# Residue replacements in a minibinder against adenylate kinase

The target was adenylate kinase from Bacillaceae.

Target sequence: MSVNIPKLLIVGKLRAGKSEVANHLRFVHGFEEIAFGSMLKYHADRIFPHSGNGKPRALYQQFGELCRQIDPLVWVKHAEFSLNMALDSRATVGVVISDGRQPHEIEWARANGFVIVRVSAPEELRLARAKAAGDNFTEADLTHDTEQHVDGFAVDFEIVNDGSLAELEAKVDEVVATIKGAM

Starting binder sequence: MTEEELVATGKFTPIQAKFFLGTKDARDEYAEKVKNTSADSPAARFNRLSYELLDAVYKYFEKKAQ

Predicted structure:
């Protein structure tokens, strides 16, 4: 069968709305979500057992960085496994990734037929969202070097998230319809 | 070695010592899974990728301990 399913990689700066886009794709469009970071968390949790109610962000960051120092492609290799598992199921109608940050991750996604979608929001709105969520991010944290890669990626679609959740969801529906029409 | 012994070497923080010991245990678990899984299954590929990662991390800490 030559039927191809839509695959979307969602990129965006912190608090731009990537999770909301991915959730809409999952719950309304039935997409399977995979992630570069899923296997990192899986192994980190097995290696460093802890009972805290919060996420041990520093632990995940240190483990993830160590593994990339040993093998720069490690998380792409695990994402490729996840993609193949999703595509092997006849029930899968679409795939979404929302945690891509590195240029080589974007290149891998494009080579595997992912449509690259950037979600953006004005800096002041992203900062306001971070403060409302109780985050202690500064403007410098929201604009530091790792966030700057997002603006430089070549993308297939741009979604501006400067309104309500319902408006964002409508824009996602339009993008999905366009992608499916071009297939 | 115990976590306390690793920290006493002066080469590990407590969190690094926990990583080293936990990585060893996880690596040993996945070594067994690789032995017990069909060579051509999706589970076999997952187990081998996991073992390769854990073995590489373990060897990093093993060298650090020297």
């Amino acid at each position: 069968m030559s039927v191809n399913i839509p695959k979307l990689l969602i990129v965006g700066k912190l608090r731009a709305g990537k999770s909301e886009v991915a959730n809409h794709l999952r719950f309304v469009h039935g997409f399977e979500e995979i992630a570069f970071g899923s296997m990192l968390k899986y192994h980190a949790d097995r290696i460093f057992p802890h009972s805290g109610n919060g996420k041990p962000r520093a632990l995940y960051q240190q483990f993830g960085e160590l593994c990339r120092q040993i093998d720069p492609l490690v998380w792409v290799k695990h994402a490729e496994f996840s993609l193949n598992m999703a595509l092997d199921s006849r029930a899968t109608v679409g795939v979404v990734i929302s945690d891509g940050r590195q240029p080589h991750e974007i290149e891998w996604a494009r080579a595997n037929g992912f449509v690259i979608v950037r979600v953006s929001a004005p800096e002041e709105l992203r900062l306001a969202r971070a403060k409302a969520a109780g985050d202690n991010f500064t403007e410098a944290d929201l604009t530091h070097d790792t966030e700057q890669h997002v603006d430089g990626f070549a993308v297939d679609f741009e979604i501006v998230n400067d309104g309500s959740l319902a408006e964002l969801e409508a824009k996602v529906d339009e993008v999905v319809a366009t992608i499916k029409g071009a297939m | 070695m115990t976590e306390e012994e690793l920290v006493a070497t002066g080469k590990f923080t407590p969190i690094q010592a926990k990583f080293f010991l936990g990585t060893k245990d996880a690596r040993d678990e996945y070594a067994e899974k690789v032995k017990n899984t069909s060579a051509d299954s999706p589970a076999a590929r997952f187990n081998r990728l996991s073992y390769e990662l854990l073995d590489a991390v373990y060897k990093y800490f093993e060298k650090k301990a020297q």

All structures and outcomes below were predicted computationally, and none was verified by measurement.

## 1. Candidate F46Y

F46Y added a hydroxyl to a ring on binder helix 3 that lay against target M39, Y42 and F81. Taken alone, this variant was predicted to bind less tightly than the starting design. Y46 kept only F81, and binder R45 lost its own contact with that residue. The hydroxyl may have suited this largely nonpolar patch poorly and shifted the local packing. F46 was retained.

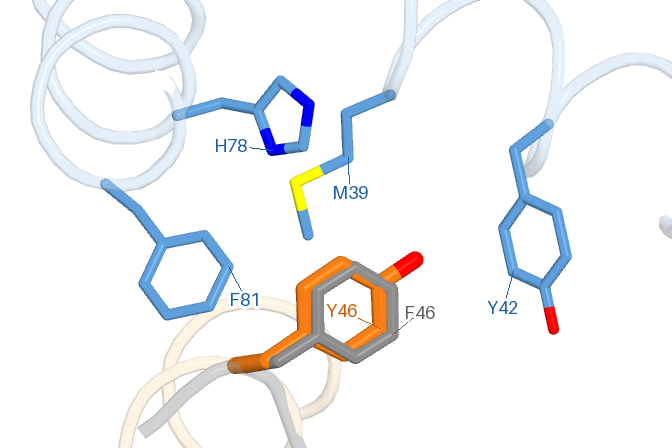
F46Y beside target M39, Y42, H78 and F81, with the old side chain gray, the new one orange and target residues blue. Throughout, dashed lines are the polar contacts of just the one model drawn; the text goes by what most predictions agree on, which may be fewer bonds.

## 2. Candidate I15W/L53I

I15W enlarged a helix 2 residue that touched target F48, while L53I reshaped a helix 3 residue that met target H43, C67, W75 and H78. The pair was expected to leave the complex about as stable as before. W15 reached Q62 as well as F48, I53 touched C67 and V74, and binder F19 lost target L59. Gains and losses may have balanced, but the effects of the two replacements could not be separated. Neither was kept.

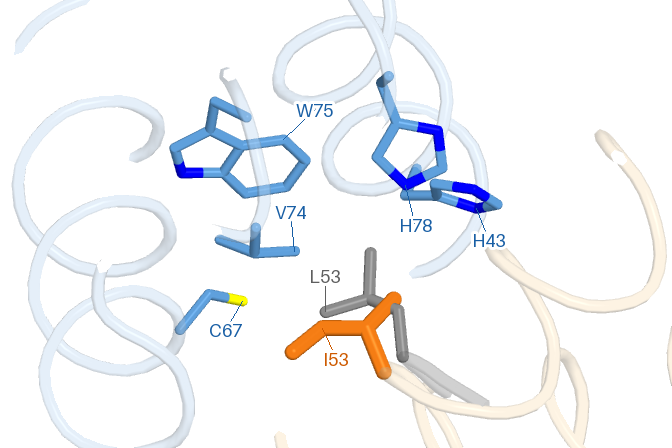
L53I with target H43, C67, V74, W75 and H78.

## 3. Candidate S50N

S50N put an amide in place of a helix 3 hydroxyl that was hydrogen-bonded to target H43. It left the binder's modelled hold on the target much as it was. N50 preserved the bond and also rested against H43, while binder F46 lost target Y42, possibly offsetting the added packing. The starting design remained the best design so far.

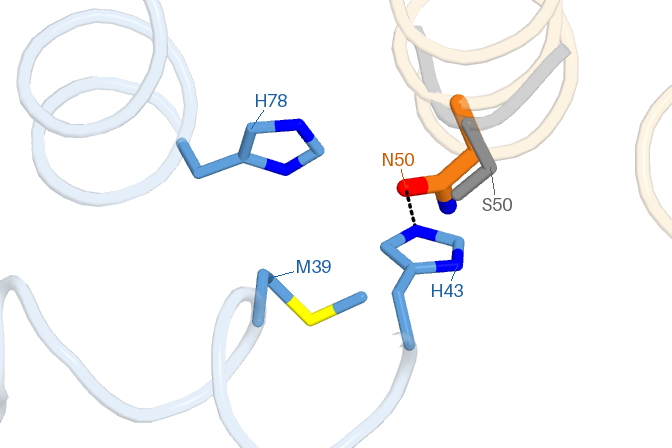
S50N near target M39, H43 and H78.

## 4. Candidate P42A

P42A removed a proline early in helix 3 that contacted target M85. Relative to the best design so far, it did not appreciably alter the predicted association. A42 still reached M85, suggesting that this contact did not depend on the proline ring. The replacement was not carried forward.

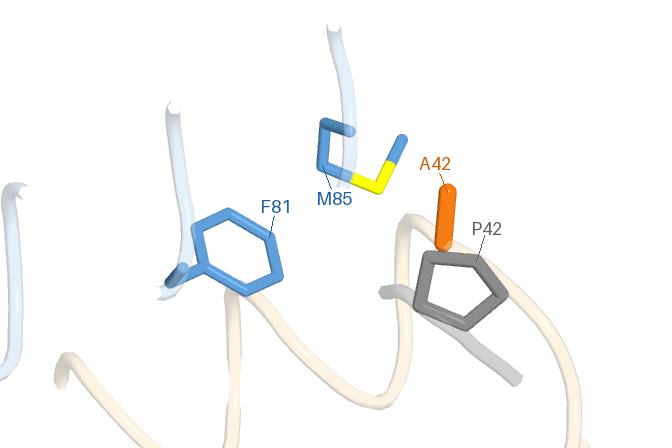
P42A next to target F81 and M85.

## 5. Candidate I15V/F19R

On helix 2, I15V shortened a side chain touching target F48, and F19R replaced a ring lying among target I47, F48, L59 and F63. Taken together, these replacements were predicted to make binding less tight than in the best design so far. The binder could not be placed reliably on the target, so no new contacts were assigned. Burying a charge among hydrophobic residues was a plausible cost, although the smaller valine may have contributed. Both were discarded.

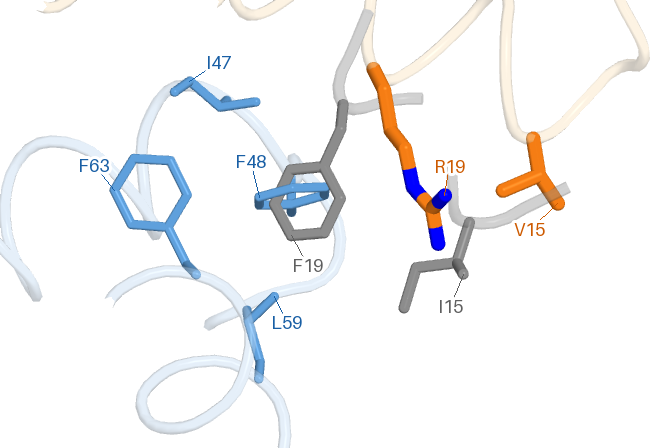
I15V/F19R with target I47, F48, L59 and F63.

## 6. Candidate P42D

P42D introduced a negative charge where the binder's proline met target M85. It was expected to leave the strength of the complex essentially unchanged. Like alanine, aspartate maintained the M85 contact, perhaps because the position was exposed enough for a carboxylate to stay hydrated. P42 remained in place.

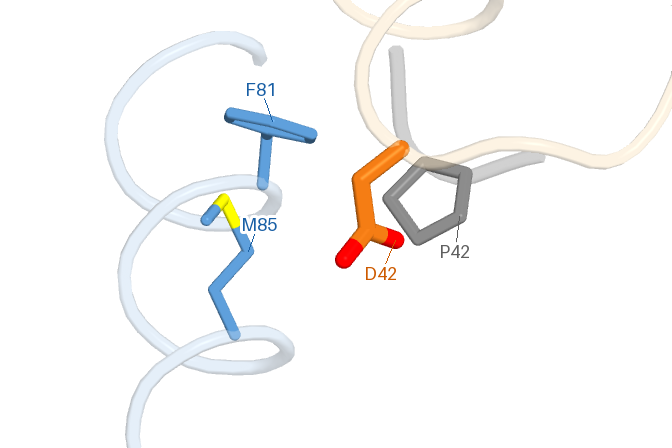
P42D next to target F81 and M85.

## 7. Candidate A26F/S50N

A26F enlarged a helix 2 residue that only grazed target I47, and S50N again changed the hydrogen-bond partner of target H43. The pair left the binder's predicted hold tighter than that of the best design so far. F26 lay against target R46 and I47, and N50 both bonded to and leaned on H43. Binder K33 was no longer near the like charge of target R46, although binder F46 and L53 lost target Y42 and C67, respectively.

Because S50N alone had made little difference, the gain probably came from F26, by itself or together with N50. Its ring could cover nonpolar surface beyond the reach of alanine. Both replacements were carried forward.

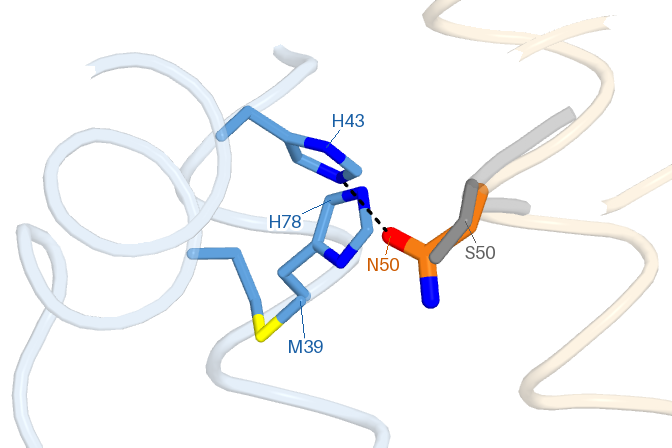
S50N, one replacement of the pair, with target M39, H43 and H78.

## 8. Candidate Y30F/V57I

Y30F removed the helix 2 hydroxyl that bonded to target Y42, and V57I extended a helix 3 side chain touching target I70. Relative to the best design so far, the pair weakened the computed association. F30 rested on target Y42 and H43 without the hydrogen bond, I57 added target C67, and binder L53 lost H43. The missing bond or the rearranged packing might have mattered, but the contacts did not single out either replacement. Neither was adopted.

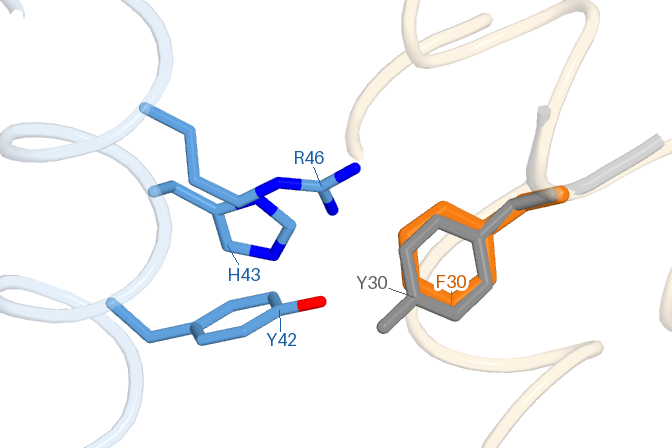
Y30F beside target Y42, H43 and R46.

## 9. Candidate F26L

F26L exchanged the binder ring covering target R46 and I47 for a smaller aliphatic group. Taken alone, the variant was predicted to bind less tightly than the best design so far. L26 touched the same residues, but binder Y30 traded its bond to target Y42 for contact with H43, and binder L53 shifted from target H43 to C67. A broad, flat ring probably covered the arginine and isoleucine more fully than leucine could. F26 was retained.

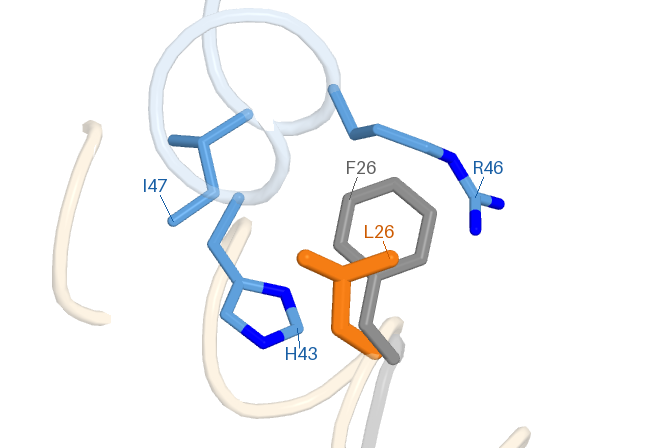
F26L with target H43, R46 and I47.

## 10. Candidate F19L/Y30A

F19L/Y30A removed two aromatic rings from helix 2, the first set among target I47, F48, L59 and F63 and the second linked by its hydroxyl to target Y42. The pair was expected to leave the stability of the complex roughly unchanged. L19 kept all its partners except L59, A30 made no lasting target contact, and binder K33 again approached target R46.

Leucine apparently sufficed in the hydrophobic patch, and the Y42 bond seemed dispensable here, although a gain at one position could have masked a loss at the other. The candidate was set aside.

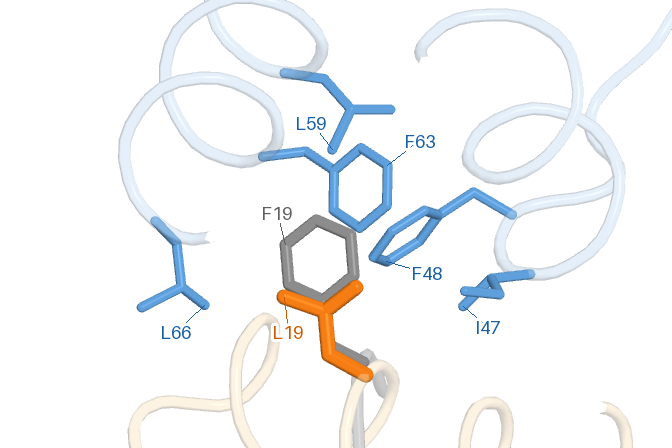
F19L among target I47, F48, L59, F63 and L66.

## 11. Candidate L53T

L53T placed a smaller, polar residue on helix 3, where leucine at this stage touched target H43, V74 and W75. It left the modelled hold on the target tighter than in the best design so far. T53 kept V74 and formed a hydrogen bond with target H78, while binder Y30 gained contact with H43. Threonine probably suited this mixed surface by offering a methyl group to the valine and a hydroxyl to the histidine, which neither leucine nor isoleucine could do. L53T was carried forward.

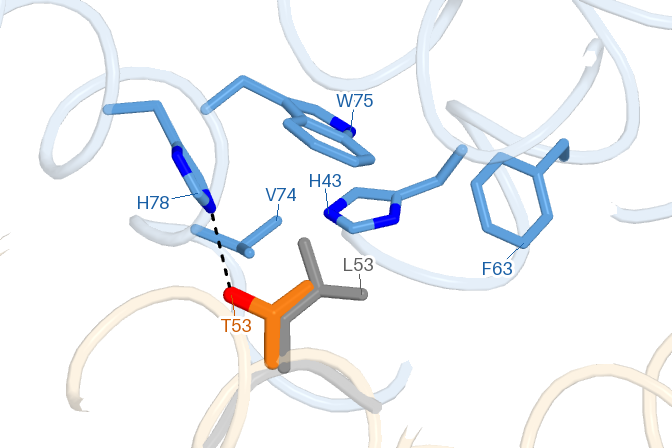
L53T with target H43, F63, V74, W75 and H78.

## 12. Candidate V57I

V57I, now without an accompanying replacement, added a carbon to the binder side chain facing target I70. Relative to the best design so far, it did not noticeably alter the predicted association. I57 reached target F63 and C67 as well as I70, while binder Y30 lost target H43. The site evidently had room for isoleucine, but the wider contact brought no clear benefit. V57 was kept.

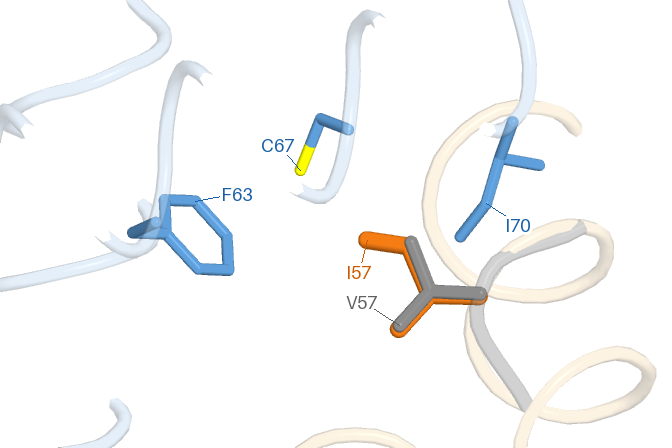
V57I near target F63, C67 and I70.

## 13. Candidate L49R

L49R introduced a long, positively charged side chain on helix 3, where leucine lay against target K77 and H78. Taken alone, this variant was predicted to bind far less tightly than the best design so far. R49 touched the same residues, and binder Y30 lost target H43, so the contacts alone did not explain the size of the drop. Repulsion from K77 and the cost of partly burying a charge were likely causes. The replacement was rejected.

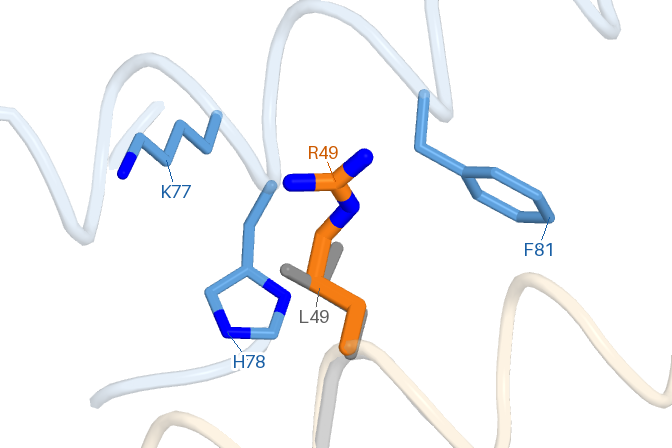
L49R beside target K77, H78 and F81.

## 14. Candidate L54M

L54M substituted a flexible, unbranched side chain for a helix 3 leucine resting on target H43. It was expected to leave the complex about as strong as before. M54 maintained that contact, and binder Y30 gained a hydrogen bond to target R46 without evident benefit. The two similarly sized nonpolar residues appeared interchangeable here, and L54 stayed.

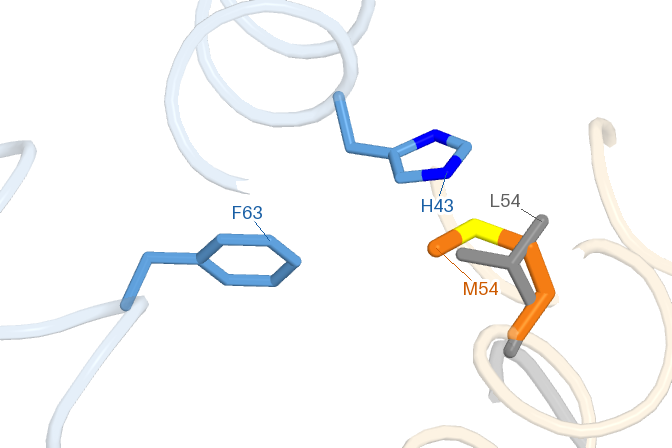
L54M with target H43 and F63.

## 15. Candidate F19M

F19M put methionine in place of the helix 2 ring that contacted target I47, F48, L59 and F63. It left the binder's predicted hold tighter than that of the best design so far. M19 kept F48 and F63, gave up I47 and L59, and reached target Q62, while binder Y30 lost target H43. These contacts offered no obvious explanation, but a flexible nonpolar chain may have fitted between the target's rings more comfortably than another rigid ring. F19M was adopted.

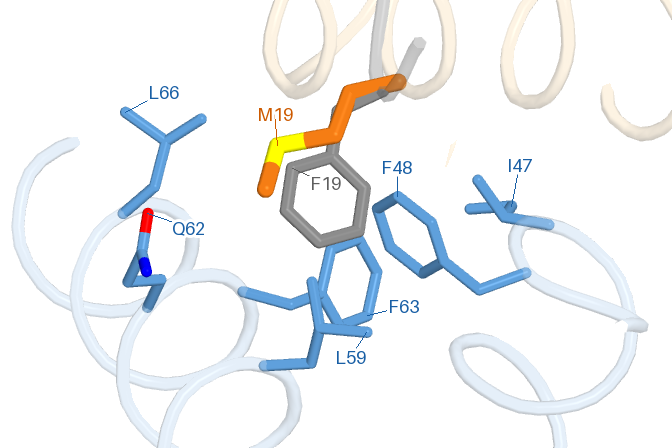
F19M among target I47, F48, L59, Q62, F63 and L66.

## Final design and target preferences

The best design overall carried F19M/A26F/S50N/L53T. It was predicted to bind far better than the starting design, and its interface was modelled with confidence.

Final binder sequence: MTEEELVATGKFTPIQAKMFLGTKDFRDEYAEKVKNTSADSPAARFNRLNYETLDAVYKYFEKKAQ

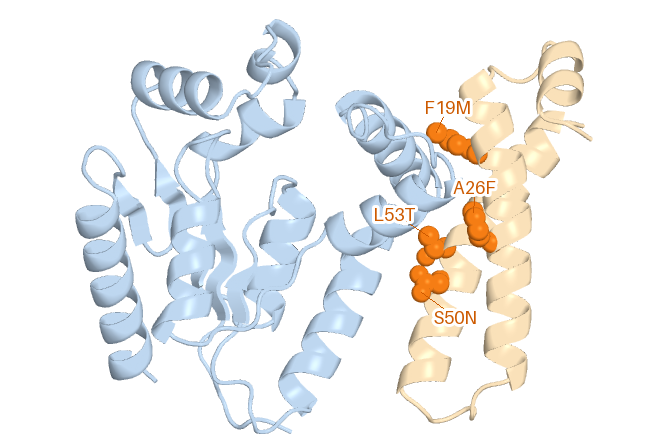
The whole final complex, with the target pale blue, the binder pale orange and the side chains of F19M/A26F/S50N/L53T as orange spheres.

On binder helix 2, the predictions favored nonpolar coverage of the surface around target I47, F48 and F63. Position 19 did best with methionine, flanked by I15 and K18 against F48, and position 26 did best with an aromatic ring over target R46 and I47. Binder E29 formed a salt bridge with R46 but was never varied, and the value of the bond from binder Y30 to target Y42 remained uncertain.

On helix 3, the predictions favored phenylalanine at 46 against target M39 and F81, leucine at 49 beside target K77, and threonine at 53 bonded to target H78. Position 50 bonded to target H43 with either serine or asparagine. Position 42 tolerated alanine and aspartate, and positions 54 and 57 each accepted a similar nonpolar residue as a single replacement. Binder R45, Y60 and F61 completed the interface but were untested.

The predictions argued most strongly against arginine at 49, and also against a ring hydroxyl at 46 or a smaller side chain at 26. They disfavored I15V/F19R, which brought a charge to the hydrophobic patch, and Y30F/V57I as well, although both were judged only as pairs. Overall, they favored well-fitted nonpolar side chains on the target's hydrophobic patches and compact hydrogen-bonding residues facing its histidines.